The target is the delta subunit of an F-type H+-transporting ATPase from Verrucomicrobiota, or possibly one domain of it. The binding site is a mostly helical surface where nonpolar side chains lie among charged and polar ones.

Target sequence: MKISRQARRKAKALFRLCLEGEVLDPERVRRVVGALIDQKPRGYLAILHRLRQLIAYRIAEKTLSIESAAPLPDEGRSLFAELEARYGPALEKRYSVRPELIGGIRIQRGSTVWDGSINRRLQTLATSLA

The binder is a nanobody, numbered sequentially along its chain, with three variable loops, CDR1 to CDR3.

Starting sequence: QVQLVESGGGLVQAGGSLRLSCAASGRTSDILAVGWFRQAPGKERESVAAIYIILGITHYADSVKGRFTISRDNSKNTVYLQMNSLKPEDTAVYYCAADVLTPRRSGDYFGYWGQGTQVTVSS

Folding the sequences together gives this model.
């Protein structure tokens, strides 16, 4: 959906109100969103849509996730600790088992993805042999 | 924490004008809305005007609509109430109040108040 420049600017300003320091505060979010819905400024649905995107992006940016093809013995705890030591602490850590990786591990933080799975390596080889 | 200081009150003849100022200091980036309220002797406090800073929405009580204008100065963290065509019934103590996101007061969205400034309109 195409969002006007005015709606983007207002959404960004409202997003900053949702932060205490650099951290999303659920109570602030509720109050800011409540005011937006109650007051209904022109284009408020577009503003709300963009605000939701900014919040979702901030949550993802502060989330570190590990996916492995087979269960890790410690649910990735030691790997999370190493990644945080190297790249900084995360607000949220998520671990899951994804057999479709075939083997190996996929790590994601925000938009950055490291994909060391065997499935990824097989796709790369198949492409190069075409 | 936000501090609000009103100024600009005084004595004025009916039909005259005054401009009230509300200077905000402290964590002003947390302000969602600023309102002007007034209380005349023997009456309950009533809302006069309000401005939602980022949303760009203004509200006015019916009794002042068309005569009063709320505005802000982006560079000075100051909200103004321009009062024109003043009437004796506008006589009151005028208060500036802010709806500040942190800390939130229970049940009252305008949790920060100034000391008030007296406006007296003589006939």
């Amino acid at each position: 959906m195409k969002i006007s420049r005015q709606a983007r600017r207002k959404a960004k300003a409202l997003f900053r109100l949702c932060l205490e320091g650099e951290v999303l505060d659920p109570e602030r979010v509720r109050r800011v969103v409540g005011a937006l819905i109650d007051q209904k400024p022109r284009g408020y649905l577009a503003i709300l849509h963009r605000l939701r995107q900014l919040i979702a992006y901030r949550i993802a940016e502060k989330t570190l996730s590990i996916e492995s093809a087979a269960p890790l013995p410690d649910e990735g705890r030691s790997l999370f600790a190493e990644l945080e030591a190297r790249y900084g602490p995360a607000l949220e850590k998520r671990y899951s088992v994804r057999p479709e990786l075939i083997g190996g591990i996929r790590i994601q933080r925000g938009s950055t993805v490291w994909d060391g799975s065997i499935n990824r390596r097989l796709q790369t080889l198949a492409t190069s042999l075409a | 924490q936000v501090q609000l200081v009103e100024s600009g009150g005084g004595l004025v003849q009916a039909g005259g004008s005054l401009r009230l100022s509300c200077a905000a200091s402290g964590r002003t980036s947390d302000i969602l809305a600023v309102g002007w309220f007034r209380q005349a002797p023997g009456k309950e406090r009533e809302s006069v005007a309000a401005i939602y800073i980022i949303l760009g929405i203004t509200h006015y009580a019916d009794s002042v609509k068309g005569r009063f204008t709320i505005s802000r100065d982006n560079s000075k963290n100051t909200v103004y109430l321009q009062m024109n065509s003043l009437k004796p019934e506008d006589t009151a103590v005028y208060y500036c109040a802010a709806d500040v996101l942190t800390p939130r007061r229970s049940g009252d969205y305008f949790g920060y108040w100034g000391q008030g400034t007296q406006v007296t309109v003589s006939s």

Every structure and binding outcome here is computed, and none comes from an experiment. Each candidate carries replacements in the nanobody and is compared with the parent sequence, the best design so far.

Binder Tyr52 in CDR2 rests against target Gln39, and Tyr109 in CDR3 grazes target Arg31. Does Tyr52Asp with Tyr109Pro favour or disfavour binding?

Prediction: It disfavours binding, and no reliable bound arrangement emerges. Losing the aromatic rings or constraining the backbone with proline could be responsible, but the two replacements cannot be separated.

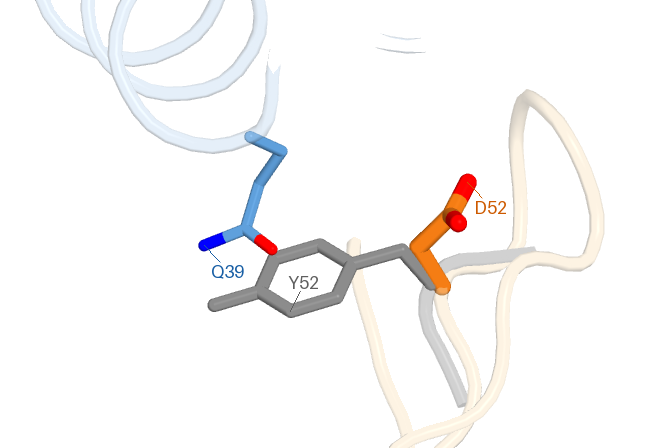
Tyr52Asp overlaid on the parent's pose near target Gln39, with the old side chain gray, the new one orange and target residues blue. Throughout, dashed lines are the polar contacts of just the one model drawn; the text goes by what most predictions agree on, which may be fewer bonds.

Binder Ile57 in CDR2 contacts target Gln39 and Pro41, while Leu101 in CDR3 nestles among target Leu17, Arg28, Arg31 and Val32. Is binding lost with Ile57Val and Leu101Tyr?

Prediction: Yes, binding declines, and the nanobody's placement becomes uncertain. Tyrosine may be too bulky for the leucine's niche, though the shorter valine could also contribute.

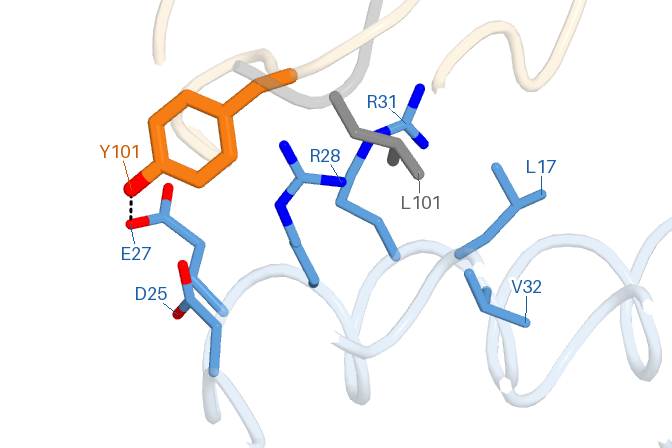
Leu101Tyr among target Leu17, Arg28, Arg31 and Val32.

Binder Leu32 in CDR1 touches target Ala35, and Ile57 lies against target Gln39 and Pro41. How would you sum up the binding consequence of Leu32Ile with Ile57Phe?

Prediction: A steep decline, with no dependable pose. Both positions stay hydrophobic, which suggests a problem of shape at one or both.

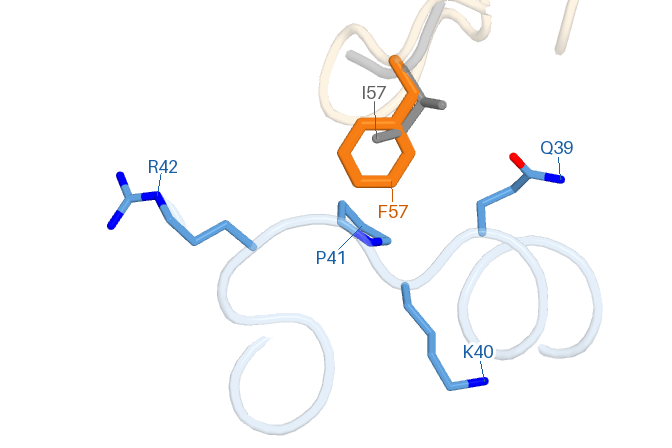
Ile57Phe overlaid on the parent's pose near target Gln39 and Pro41.

Binder Leu55 in CDR2 fits among target Leu14, Ala35, Leu36, Gln39 and Pro41, and its backbone hydrogen-bonds to target Lys10. Would Leu55Thr disrupt binding?

Prediction: Yes, binding is disrupted, and no convincing complex forms. Threonine, shorter and more polar, probably cannot fill this largely nonpolar pocket.

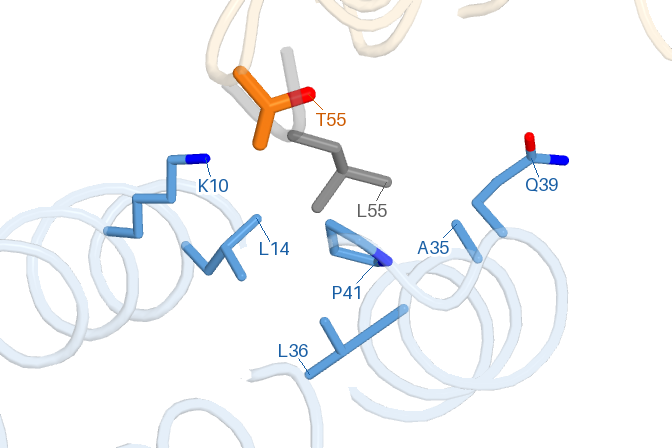
Leu55Thr overlaid on the parent's pose among target Leu14, Ala35, Leu36, Gln39 and Pro41.

Binder Val100 in CDR3 makes a backbone hydrogen bond to target Arg31. A basic question: what does Val100Ala do to affinity?

Prediction: It raises it. Ala100 only brushes Arg31 and the hydrogen bond is gone, so the contacts do not explain the gain. This candidate becomes the parent sequence.

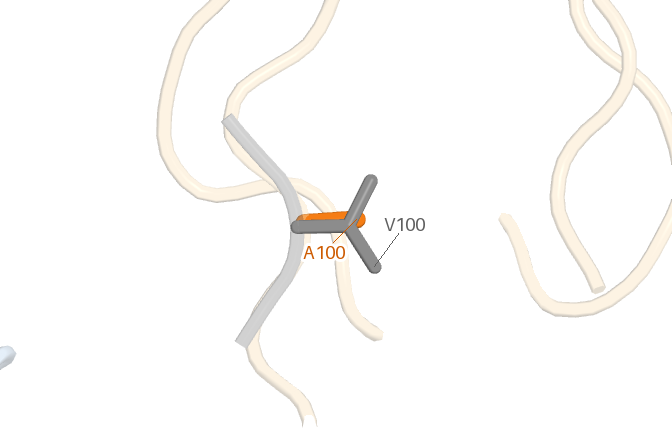
Val100Ala, with no target residue near enough to be drawn.

In CDR3, binder Thr102 lightly touches target Arg28 and Arg31, and Arg105 skims target Arg31. Does Thr102Tyr with Arg105Tyr favour or disfavour binding?

Prediction: It strongly disfavours binding. Tyr102 just reaches target Glu20 and Arg28, and Tyr105 finds no lasting partner. The nanobody shifts, and its Arg27 loses a salt bridge to target Glu20. The added bulk may displace the loop while offering little packing in return.

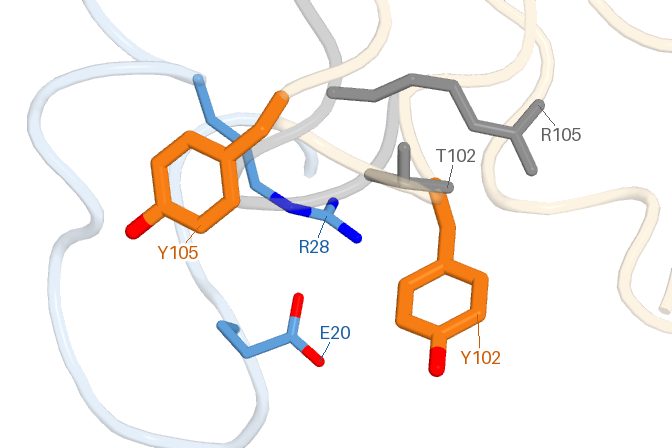
Thr102Tyr and Arg105Tyr, shown with target Glu20 and Arg28.

Binder Asp30 in CDR1 forms a salt bridge with target Arg28, and Pro103 in CDR3 leans on target Glu20. Is binding lost with Asp30Asn and Pro103Leu?

Prediction: No, it improves. Asn30 only grazes target Leu17 and Arg28, Leu103 has no stable contact, and binder Leu55 loses its hydrogen bond to target Lys10. However, binder Ile57 gains packing against target Gln39, as does Tyr109 against target Arg31. The loops may settle better, though neither replacement can take the credit alone. Both are carried forward.

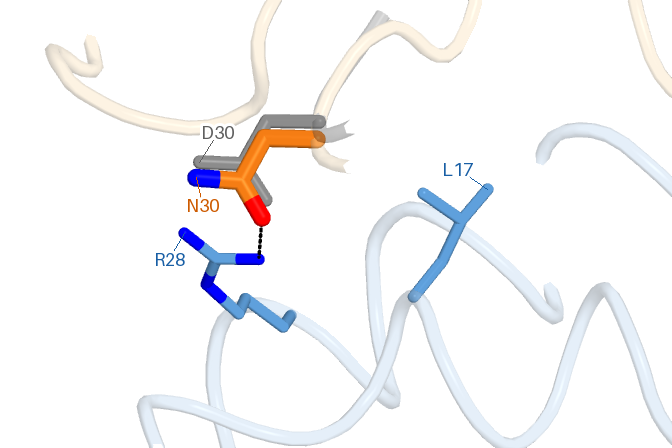
Asp30Asn beside target Leu17 and Arg28.

Binder Leu55 still sits among target Leu14, Ala35, Leu36, Gln39 and Pro41. How would you sum up the binding consequence of Leu55Ile?

Prediction: A sharp decline. Ile55 keeps only Ala35 and Pro41, and binder Leu32 loses contact with target Ala35. Isoleucine, like threonine, branches next to the backbone, which probably keeps it from reaching into the pocket as leucine does.

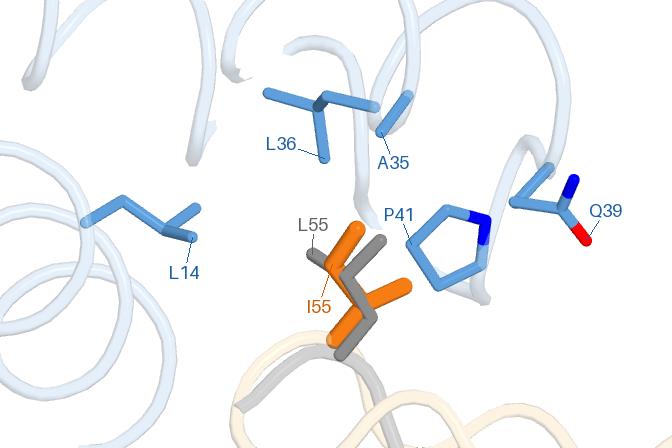
Leu55Ile with target Leu14, Ala35, Leu36, Gln39 and Pro41.

Binder Ile57 lies against target Gln39 and Pro41. Would Ile57Thr disrupt binding?

Prediction: No, it enhances binding. Thr57 keeps both contacts and adds a hydrogen bond to Gln39, so a small side chain with a hydroxyl seems to suit this partly polar spot. Elsewhere, binder Tyr52 gains contact with target Ala35, the Leu103 backbone hydrogen-bonds to target Arg31, and Arg104 forms a salt bridge with target Asp25. Thr57 joins the parent sequence.

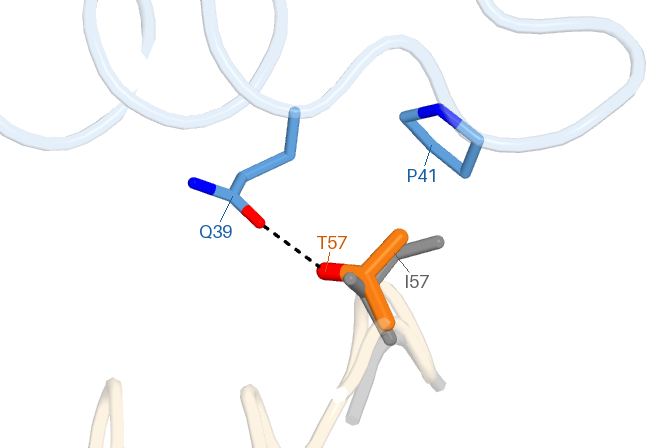
Ile57Thr beside target Gln39 and Pro41.

Binder Asp99 in CDR3 forms a salt bridge with target Arg31. Simply put, what does Asp99Glu do to affinity?

Prediction: It reduces it. The salt bridge survives and binder Asn30 gains a hydrogen bond to target Arg28, but binder Arg104 no longer rests on target Glu27. The longer acid may nudge the loop out of place.

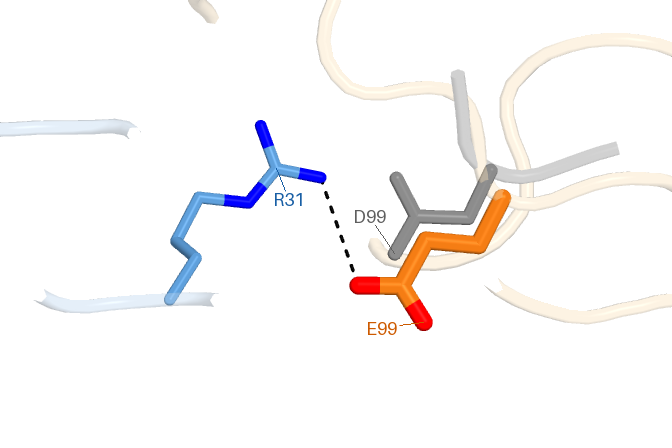
Asp99Glu beside target Arg31.

In CDR2, binder Ile54 covers target Lys10, Ala13, Leu14 and Leu17, and Leu55 occupies the neighbouring pocket. Does Ile54Val with Leu55Gln favour or disfavour binding?

Prediction: It heavily disfavours binding, leaving no trustworthy pose. Shortening one side chain and making the other polar probably weakens the hydrophobic centre of the interface, though the share of each is unknown.

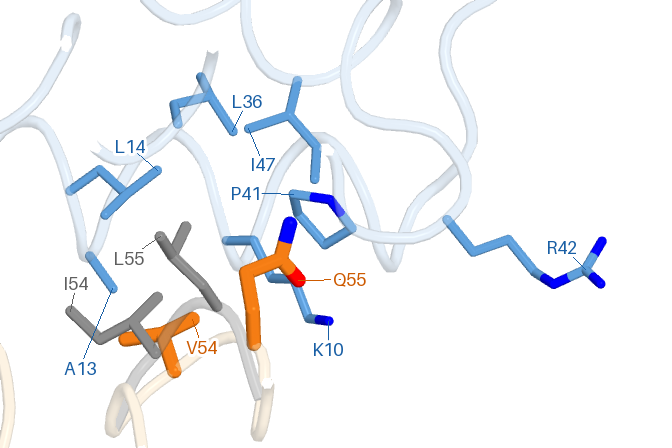
Ile54Val and Leu55Gln overlaid on the parent's pose near target Lys10, Ala13, Leu14, Leu36 and Pro41.

Binder Leu32 now contacts target Leu17 and Ala35. Is binding lost with Leu32Glu?

Prediction: Yes, binding falls a long way. Glu32 retains only Leu17. Binder Tyr52 leaves target Ala35, while Thr57 loses its packing and His59 its hydrogen bond at target Gln39. A charge on this nonpolar surface is probably costly enough to unsettle CDR2 as well.

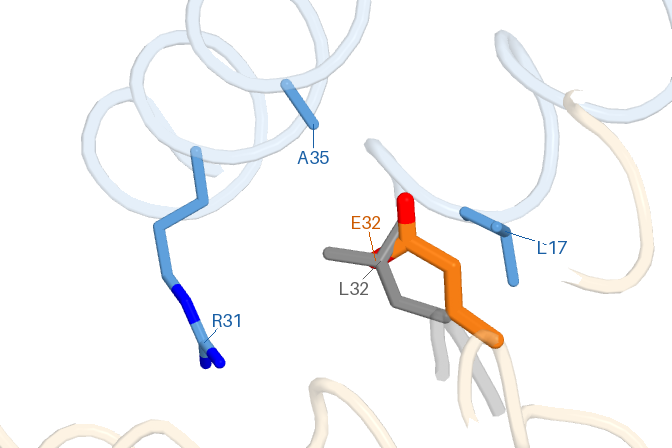
Leu32Glu with target Leu17, Arg31 and Ala35.

Binder Ile54 and Leu55 together cover the target patch around Ala13, Leu14, Leu17 and Leu36. How would you sum up the binding consequence of Ile54Glu with Leu55Ser?

Prediction: A severe decline, with no credible docking position. Glutamate might in principle pair with target Lys10, but two polar residues likely sacrifice too much hydrophobic packing.

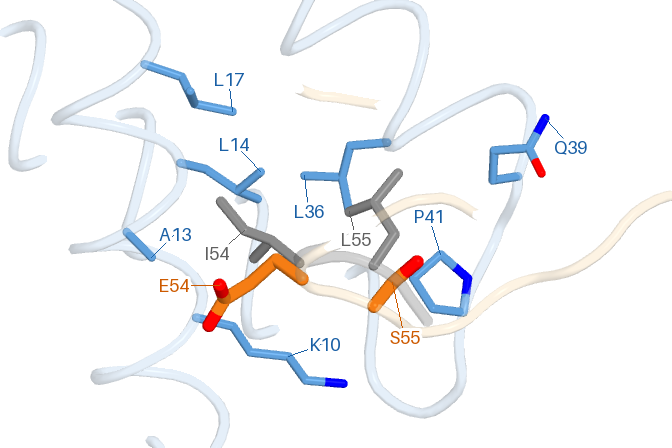
Ile54Glu and Leu55Ser overlaid on the parent's pose near target Lys10, Ala13, Leu14, Leu17 and Leu36.

Binder Ser29 in CDR1 makes only glancing contact with target Leu17. Would Ser29Phe disrupt binding?

Prediction: No, binding looks about the same. Phe29 also just skims Leu17, and binder Leu103 loses its backbone hydrogen bond to target Arg31. The position seems too peripheral for a ring to help, and the parent sequence keeps its serine.

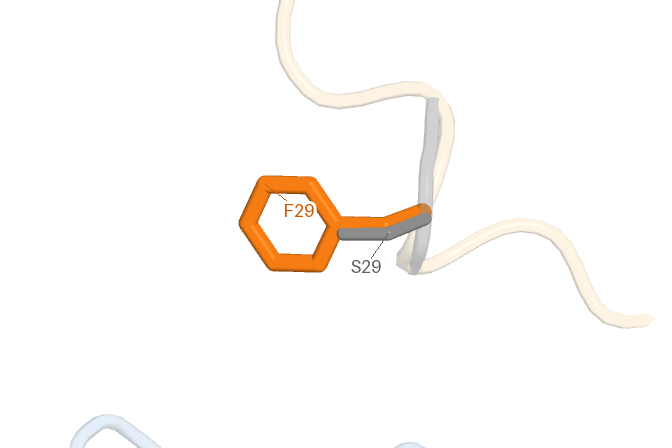
Ser29Phe, with no target residue within drawing range.

Binder Leu55 contacts target Leu14, Ala35, Leu36, Gln39 and Pro41. In plain terms, what does Leu55Pro do to affinity?

Prediction: It greatly reduces it, and the complex cannot be placed with confidence. Proline lacks leucine's reach and may also distort the loop.

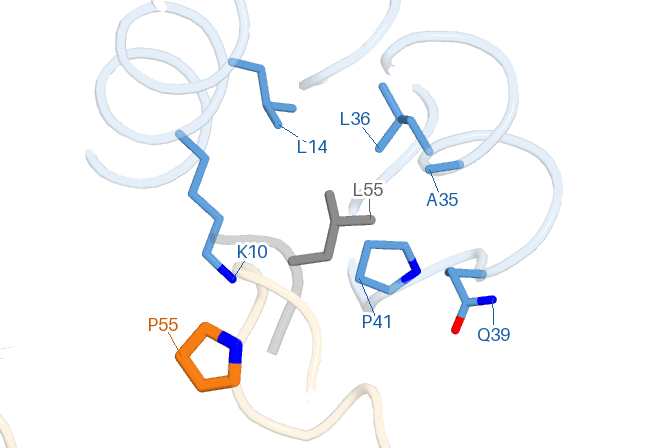
Leu55Pro overlaid on the parent's pose among target Leu14, Ala35, Leu36, Gln39 and Pro41.

Binder Tyr52 rests on target Ala35 and Gln39. Does Tyr52Asn favour or disfavour binding?

Prediction: It strongly disfavours binding. Asn52 scarcely reaches either residue. Binder Leu32, Ile54 and Leu55 also lose their contacts with target Ala35, Leu17 and Leu14, respectively. The ring probably both covers the target and braces its hydrophobic neighbours.

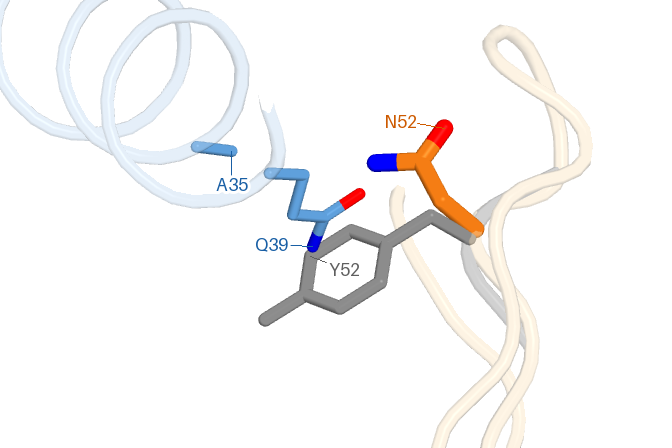
Tyr52Asn beside target Ala35 and Gln39.

The best design overall carries Asp30Asn, Ile57Thr, Val100Ala and Pro103Leu. It is predicted to bind far better than the starting nanobody, with a confidently modelled interface.

Final sequence: QVQLVESGGGLVQAGGSLRLSCAASGRTSNILAVGWFRQAPGKERESVAAIYIILGTTHYADSVKGRFTISRDNSKNTVYLQMNSLKPEDTAVYYCAADALTLRRSGDYFGYWGQGTQVTVSS

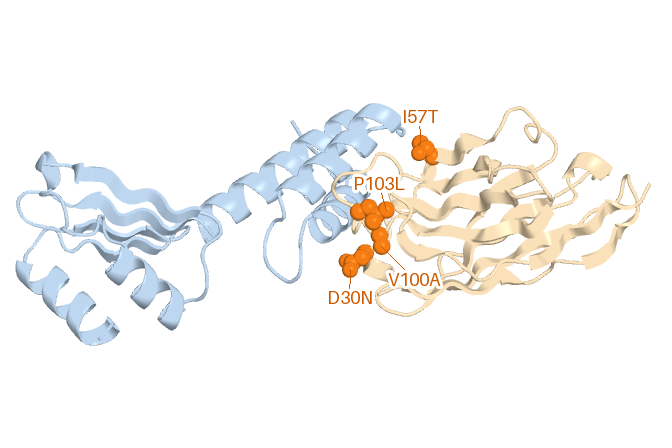
The final complex, with the target pale blue, the binder pale orange and side chains that differ from the start as orange spheres.

The predictions favour a closely fitted hydrophobic core. Binder Leu55 fills the pocket by target Leu14, Leu36 and Pro41, where even isoleucine fares poorly. It is supported by an aromatic ring at binder position 52 and by aliphatic side chains at 32, 54 and 101, although the last two are varied only alongside other replacements.

Around this core, they favour well-placed polar partners: binder Thr57 and His59 hydrogen-bonding to target Gln39, the short acid Asp99 pairing with target Arg31, and Arg104 with target Asp25. Alanine is preferred to valine at binder position 100, and the salt bridge to target Arg28 appears dispensable. The changes to avoid are charged or small polar residues in the core, reshaping of Leu55, a longer acid at 99, and tyrosines added together at 102 and 105.